# An antibody Fv against a Streptomyces Ada metal-binding domain

A loop tryptophan, surrounded by side chains from both antibody chains, marked the binding site on this target, an Ada DNA repair metal-binding domain-containing protein from Streptomyces.

Target: MEDHLSRLDALRFARRVFADHTARQLATIDQWIADEERRETERRQGDLTRPPAPDWLLEVGLNRDHAVYVHRGDCWNAGKRSRGVDEAGARQALADGVVACPHCRPDMV

Starting Fv: VH: QVQLVQSGAEVKKPGSSVKVSCKASGYNLRDLHISWVRQAPGQGLEYLGYIGFYRGYSNYNDKFKGRVTITADKSTSTAYMELSSLRSEDTAVYYCARFPKKGKPHEPDVWGQGTMVTVSS VL: DVVMTQSPLSLPVTLGQPASISCRSSQSLLNSDGDTLLYWFQQRPGQSPRRLIYKASNRDSGVPDRFSGSGSGTDFTLKISRVEAEDVGVYYCMQNLHFPITFGQGTKLEIK

Predicted structure:
Amino acid sequence: MEDHLSRLDALRFARRVFADHTARQLATIDQWIADEERRETERRQGDLTRPPAPDWLLEVGLNRDHAVYVHRGDCWNAGKRSRGVDEAGARQALADGVVACPHCRPDMV
Amino acid sequence: QVQLVQSGAEVKKPGSSVKVSCKASGYNLRDLHISWVRQAPGQGLEYLGYIGFYRGYSNYNDKFKGRVTITADKSTSTAYMELSSLRSEDTAVYYCARFPKKGKPHEPDVWGQGTMVTVSS
Amino acid sequence: DVVMTQSPLSLPVTLGQPASISCRSSQSLLNSDGDTLLYWFQQRPGQSPRRLIYKASNRDSGVPDRFSGSGSGTDFTLKISRVEAEDVGVYYCMQNLHFPITFGQGTKLEIK
């Protein structure tokens, strides 16, 4: 048997290599599409199951022994020491003299 | 990553209204607040107000209360600023911006590219 | 509203020399957490503003260390230790403790 590769055999080999490479690239892209579809589904399901954001926030001061601000629940100026409260809790805090946040101004709505 | 892209320049007559859009991408809308700031030619920065996407709460600078309306559309991730009863002194570049929450101060601010609004007779 | 007053409003500087910009607020910017809600922004010609300093003295990521912020109470300073050509633009202080957010008038930095 001679170790001879005809030009036709070489062209057939090249075509097969290209087809295999292309198939692998398409499979990779299909995997990325599936991953992205899964991420979108997880985001939608996460949003559906996430607890509702509180309507109000109560912020405590650095010494953590008393409340210093009442905020609206989505106030972007609320500090890390803020916790959710319901409307009755927020009203009670304001009545007890807790200051309304000067940025979101929950007492002026 | 996070981007704010605004609608194009507008030329308006006095007494009319303008509505500028600001599309947010790469952001979790539950936590997103969009502010609006304007800058007249050769002048400083002036704050108009903000809106939060999740609850729709807004706050307006009293200087513009009654003429400005800020809205948000969750389905398109787009905030809008509408200014009515336009005057020549409303000629400015209008920016939308996202300022980070107080509890996450290290996060960068993000600004739109600005929208030139020219009010001319 | 909290009034923010900058000086100088125009600042011509020779390349390589220091620059200093003052900002005063009409009210204390110290919040209940002990944070000072004072910010510095840079606006280069034809560009949107960009934050340089947050909470009076903290430099943002990617901001050169020749920029520094200082101050307390109602008096604040932005310093540039050695001005470079890329520093040309307008600088604003901003407070974010009281609504509405308010800015200083701006300081235009130019190379002599």

All structures and effects came from comparing computer-predicted complexes, and none was measured. Heavy- and light-chain residues carry the prefixes H: and L:, target residues have none, and numbering is sequential along each chain.

## CDR-H1 and CDR-H3, from R50 to W76

H:R30Q was predicted to be neutral. The CDR-H1 arginine had hydrogen-bonded to the P51 backbone while lying against the like-charged R50. Losing both may have evened out, but the mutant could not be placed reliably.

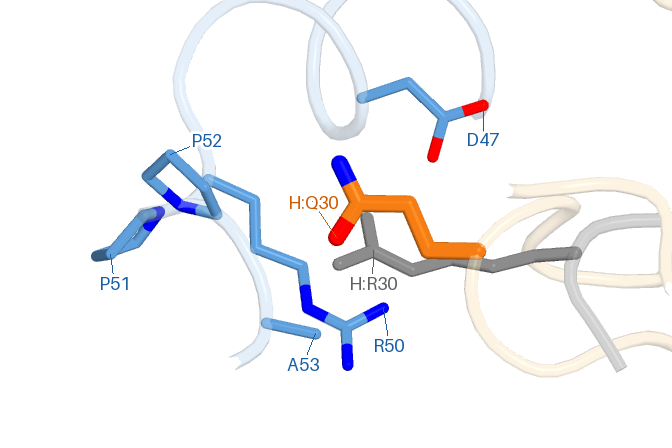
H:R30Q beside D47, R50, P51, P52 and A53, with the old side chain gray, the new one orange and target residues blue. Each close-up shows one of several predicted models, with close polar atoms joined by dashes; the description keeps to bonds found in a majority of the models.

H:R30Y with H:S58R scored level with the starting design, still the current lead. The tyrosine only grazed D47 and R50, and the CDR-H2 arginine lost the serine's faint contact with R72. Nearby, H:Y54 gained contact with P52, while H:R55 lost its bond to the P54 backbone.

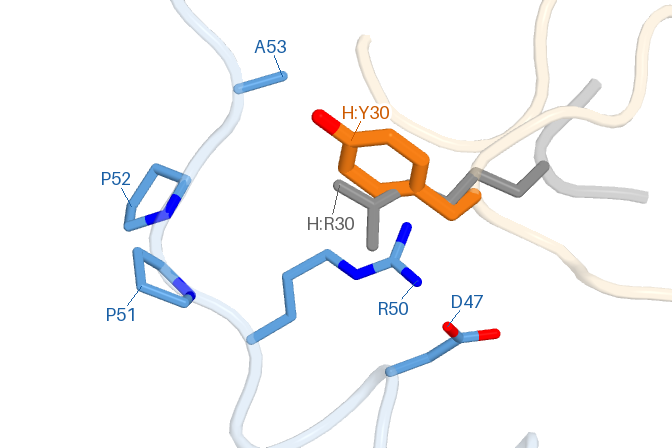
H:R30Y with D47, R50, P51, P52 and A53.

In CDR-H3, H:K101Y with H:G103R left predicted binding unchanged. Tyrosine lay against W76 as lysine had, and the arginine found no lasting partner where glycine had brushed A78.

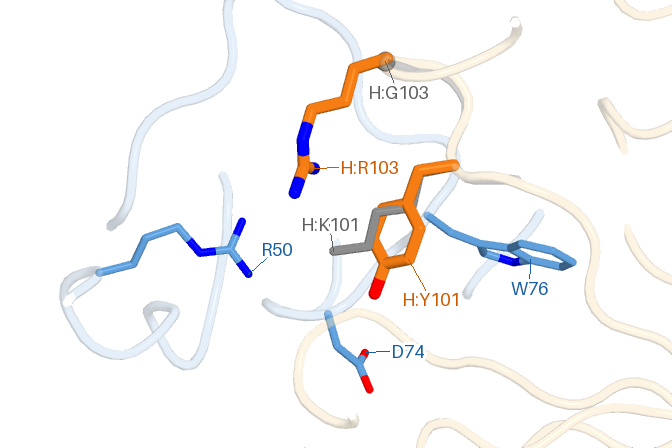
H:K101Y and H:G103R with R50, D74 and W76, the old binder superimposed on the new pose.

H:R30D with H:K101F was also predicted to be neutral. Although complementary in charge to R50, the aspartate engaged nothing consistently. Phenylalanine kept the W76 contact, the pose shifted, and L:D33 reached K80.

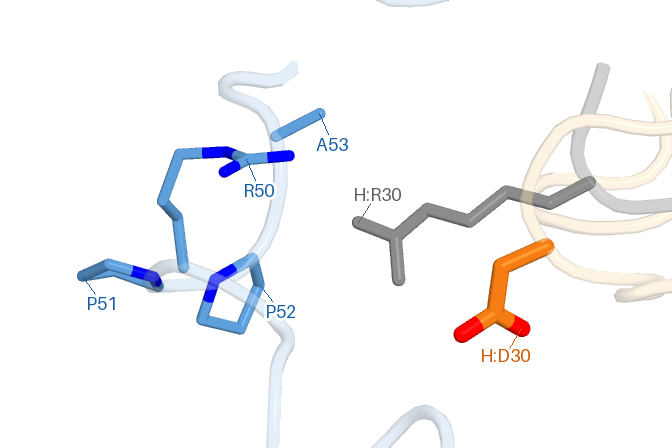
H:R30D with R50, P51, P52 and A53.

## The H103 and W76 loops

H:Y50V with L:F99Y scored about the same as the current lead. H:Y50 had rested on W76 and H103, while L:F99 lay against H103 and R105 and shared a backbone hydrogen bond with P102. The mutant's pose was too uncertain to show what survived.

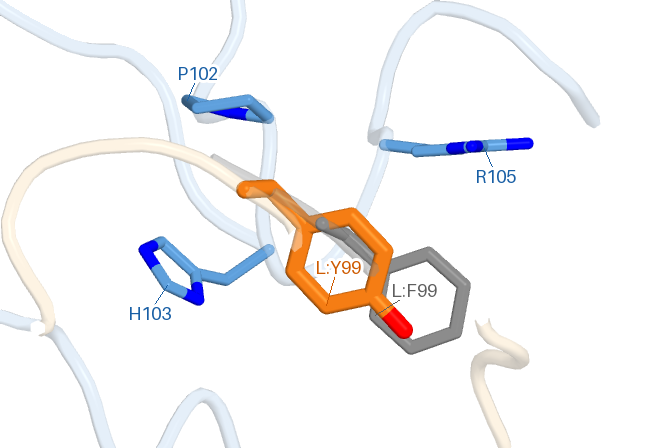
L:F99Y with P102, H103 and R105.

H:K102R with H:G103E was predicted to strengthen binding and became the current lead. Arginine kept the lysine's salt bridge to E59 and backbone bond to W76, adding a hydrogen bond to the N77 backbone and contact with G79. The glutamate settled against K80. As the pose shifted, the bonds from L:S32 to E59 and L:N96 to N77 were lost. Arginine's broader hydrogen-bonding group and an acid beside a lysine could both have helped, but their effects were not separated.

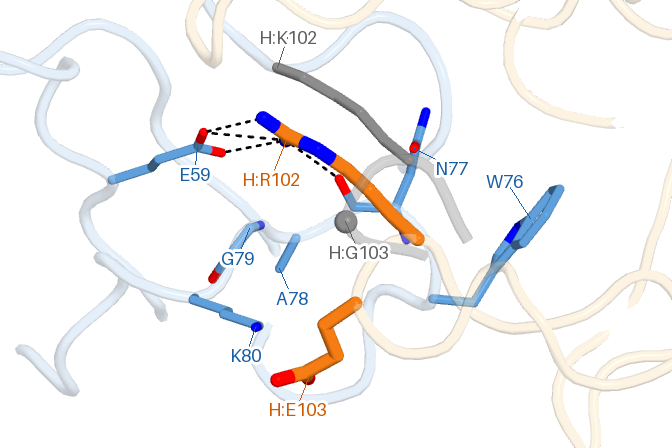
H:K102R and H:G103E with E59, W76, N77, A78, G79 and K80.

L:I101P, in CDR-L3, was predicted to be neutral. The isoleucine only skimmed W76 in the current lead, so little was probably lost when proline withdrew from it. H:Y57 gained contact with D74.

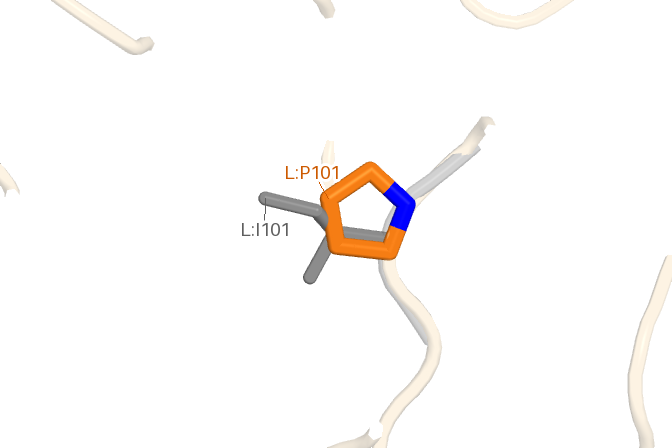
L:I101P, the old binder superimposed on the new pose, with no target residue near enough to draw.

## The flanks, from D55 to C104

H:R55Y with L:S32F made no appreciable difference to predicted binding. Tyrosine replaced the salt bridge to D55 with a hydrogen bond and kept the bonds to P54 and D74, though not A53. The CDR-L1 phenylalanine leaned on E59, V68 and Y69, which serine had scarcely reached, while H:R102 lost G79. Added packing may have offset the polar losses.

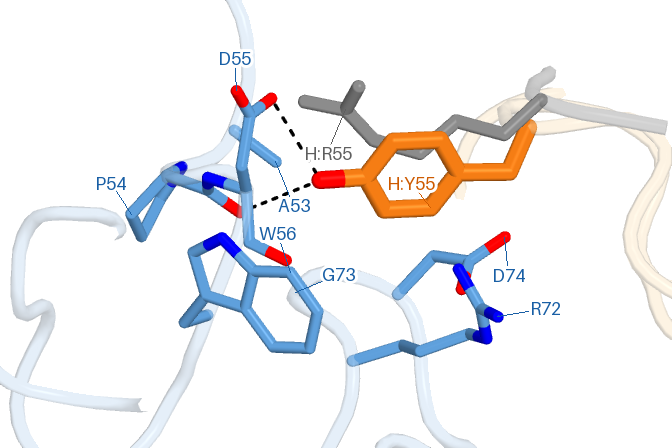
H:R55Y with A53, P54, D55, W56, R72, G73 and D74.

H:Y57D with H:R102D was predicted to weaken binding. The tyrosine had lain against R72 and bonded to the C104 backbone, and the arginine had paired with E59. No dependable pose emerged, so lost packing and repulsion from E59 remained only plausible causes.

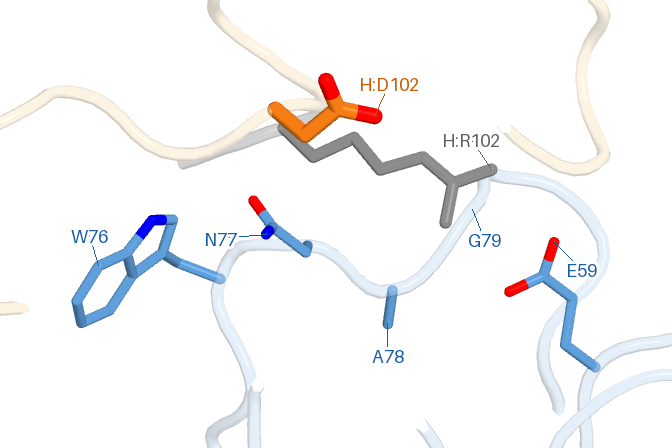
H:R102D with E59, W76, N77, A78 and G79.

L:F99W alone scored above the current lead and was carried forward. Tryptophan covered P102 and H103 as phenylalanine had, perhaps more fully with its larger ring. L:I101 settled back onto W76, while H:R55 lost its bond to P54.

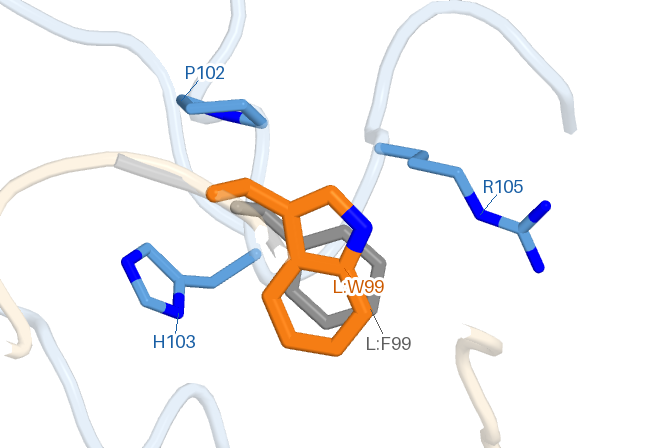
L:F99W with P102, H103 and R105.

H:R102E was predicted to be deleterious. Glutamate retained the backbone bond to W76 and contact with N77 and A78, but lost the E59 salt bridge, the bond to N77 and contact with G79. Elsewhere, H:R55 regained P54, and L:N96 exchanged a bond to H103 for one to N77. This single mutation suggested that the acidic E59 favored a positive partner, consistent with the lysine, arginine and aspartate variants.

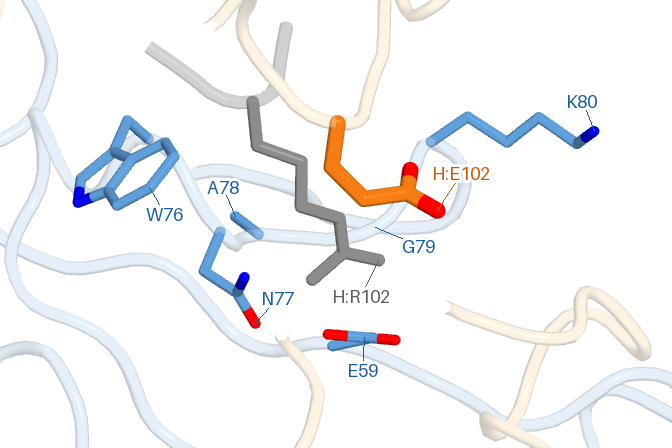
H:R102E with E59, W76, N77, A78, G79 and K80.

## The CDR-H1 rim and CDR-H2

H:N28H with L:D35T scored level with the current lead. Asparagine had touched D47, whereas histidine hydrogen-bonded to it and reached R43. Neither residue at light-chain position 35 engaged the target steadily. L:S32 and L:N96 gained contacts with V68 and N77, but L:D33 lost its salt bridge to R81 and L:N96 its bond to H103.

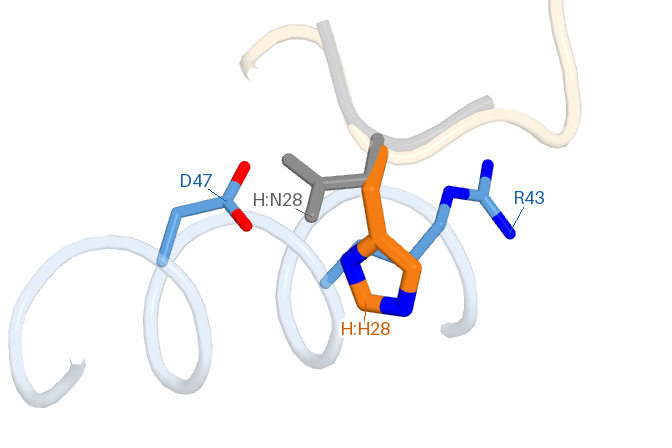
H:N28H with R43 and D47, the old binder superimposed on the new pose.

H:D31E with H:N59Y was predicted to weaken binding greatly. H:D31 had formed a salt bridge with R50, and H:N59 had hydrogen-bonded to R105 and the backbones of P102 and H103. A bulky tyrosine probably could not reproduce that compact network, but the mutant's placement was unreliable and the glutamate may have contributed.

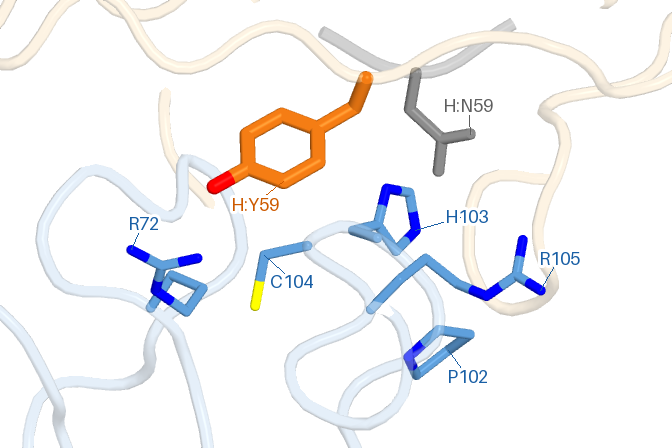
H:N59Y with R72, P102, H103, C104 and R105.

H:G56L with H:D109A was predicted to be beneficial and gave the next current lead. Neither position, in CDR-H2 and CDR-H3 respectively, held a stable target contact before or after, and H:R30 lost a bond to the D47 backbone. The contacts did not explain the gain.

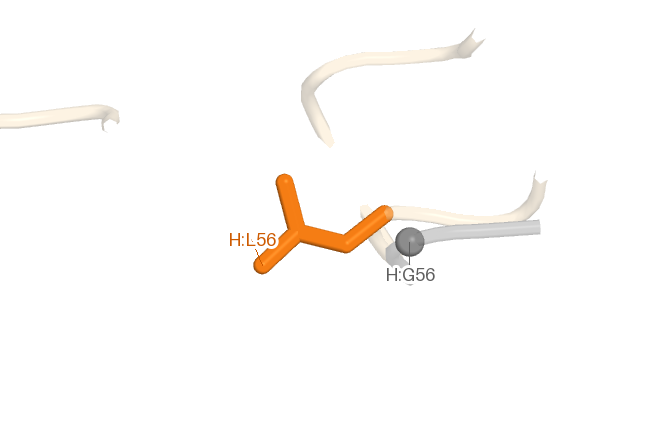
H:G56L, with no target residue near enough to draw.

H:Y50D with H:Y57W scored far below the current lead. H:Y50 had spanned W76 and H103, bonding to the latter's backbone, whereas aspartate hardly reached W76. The new tryptophan lay on R72 and D74 without the bonds H:Y57 had made to C104 and R105. H:R55 gained packing against D55, but H:N59 traded its bonds to P102, H103 and R105 for one to R72. Together the mutations seemed to release CDR-H2 from the H103 loop.

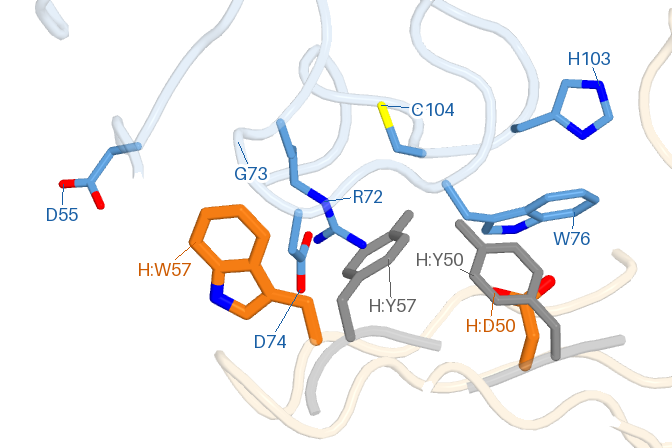
H:Y57W and H:Y50D with D55, R72, G73, D74, W76, H103 and C104.

## The light chain beside W76

L:N31D with L:N96T was predicted to strengthen binding and was kept. Light-chain position 31 had no lasting target contact in either form. In CDR-L3, threonine preserved the backbone bonds to N77 and H103 and added contact with W76, which H:F99 relinquished. L:D33 also reached K80. Threonine's methyl group may have suited the indole, though neither mutation was tested alone.

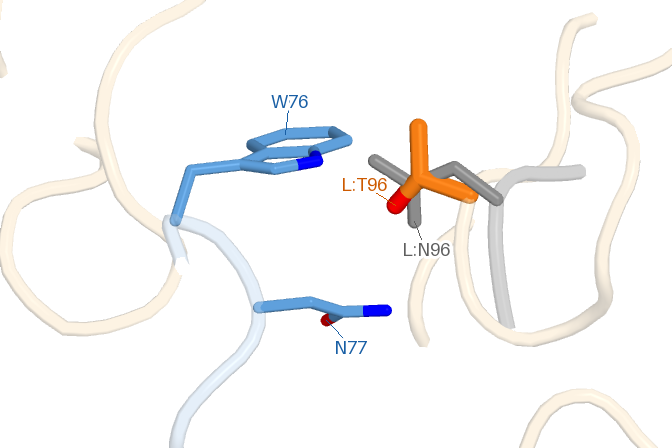
L:N96T with W76 and N77.

## The whole interface

The best design combined H:G56L, H:K102R, H:G103E, H:D109A, L:N31D, L:N96T and L:F99W. It scored far above the start, with a moderately confident predicted interface.

Final Fv: VH: QVQLVQSGAEVKKPGSSVKVSCKASGYNLRDLHISWVRQAPGQGLEYLGYIGFYRLYSNYNDKFKGRVTITADKSTSTAYMELSSLRSEDTAVYYCARFPKREKPHEPAVWGQGTMVTVSS VL: DVVMTQSPLSLPVTLGQPASISCRSSQSLLDSDGDTLLYWFQQRPGQSPRRLIYKASNRDSGVPDRFSGSGSGTDFTLKISRVEAEDVGVYYCMQTLHWPITFGQGTKLEIK

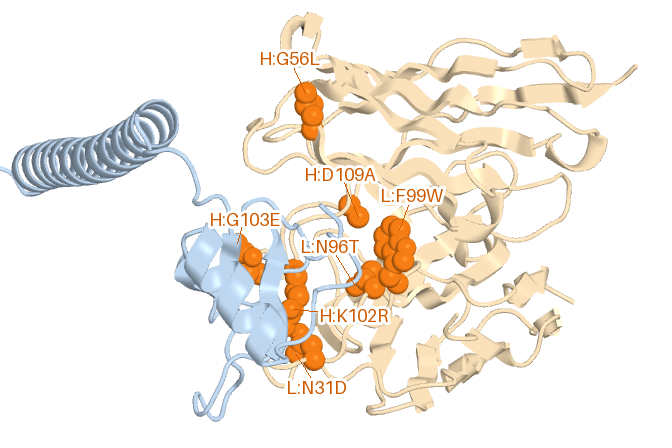
The final complex, with the target pale blue, the binder pale orange and side chains that differ from the start as orange spheres.

The predictions favored a binder that enclosed W76 and hydrogen-bonded to the surrounding loop backbones. H:H33, H:Y50, H:K101, L:T96 and L:I101 lined the indole, and a positive side chain, H:R102, paired with E59. At the H103 loop, they favored tyrosines at H:Y50 and H:Y57, a small amide at H:N59 and a large aromatic at L:W99.

Mutants at H:R30 and aromatics replacing H:K101 offered no predicted gain. The clearest thing to avoid was an acid in place of H:R102. The largest predicted losses came from paired mutations that included H:N59, or H:Y50 and H:Y57, arguing for preserving the hold of CDR-H2 on the loop from P102 to R105.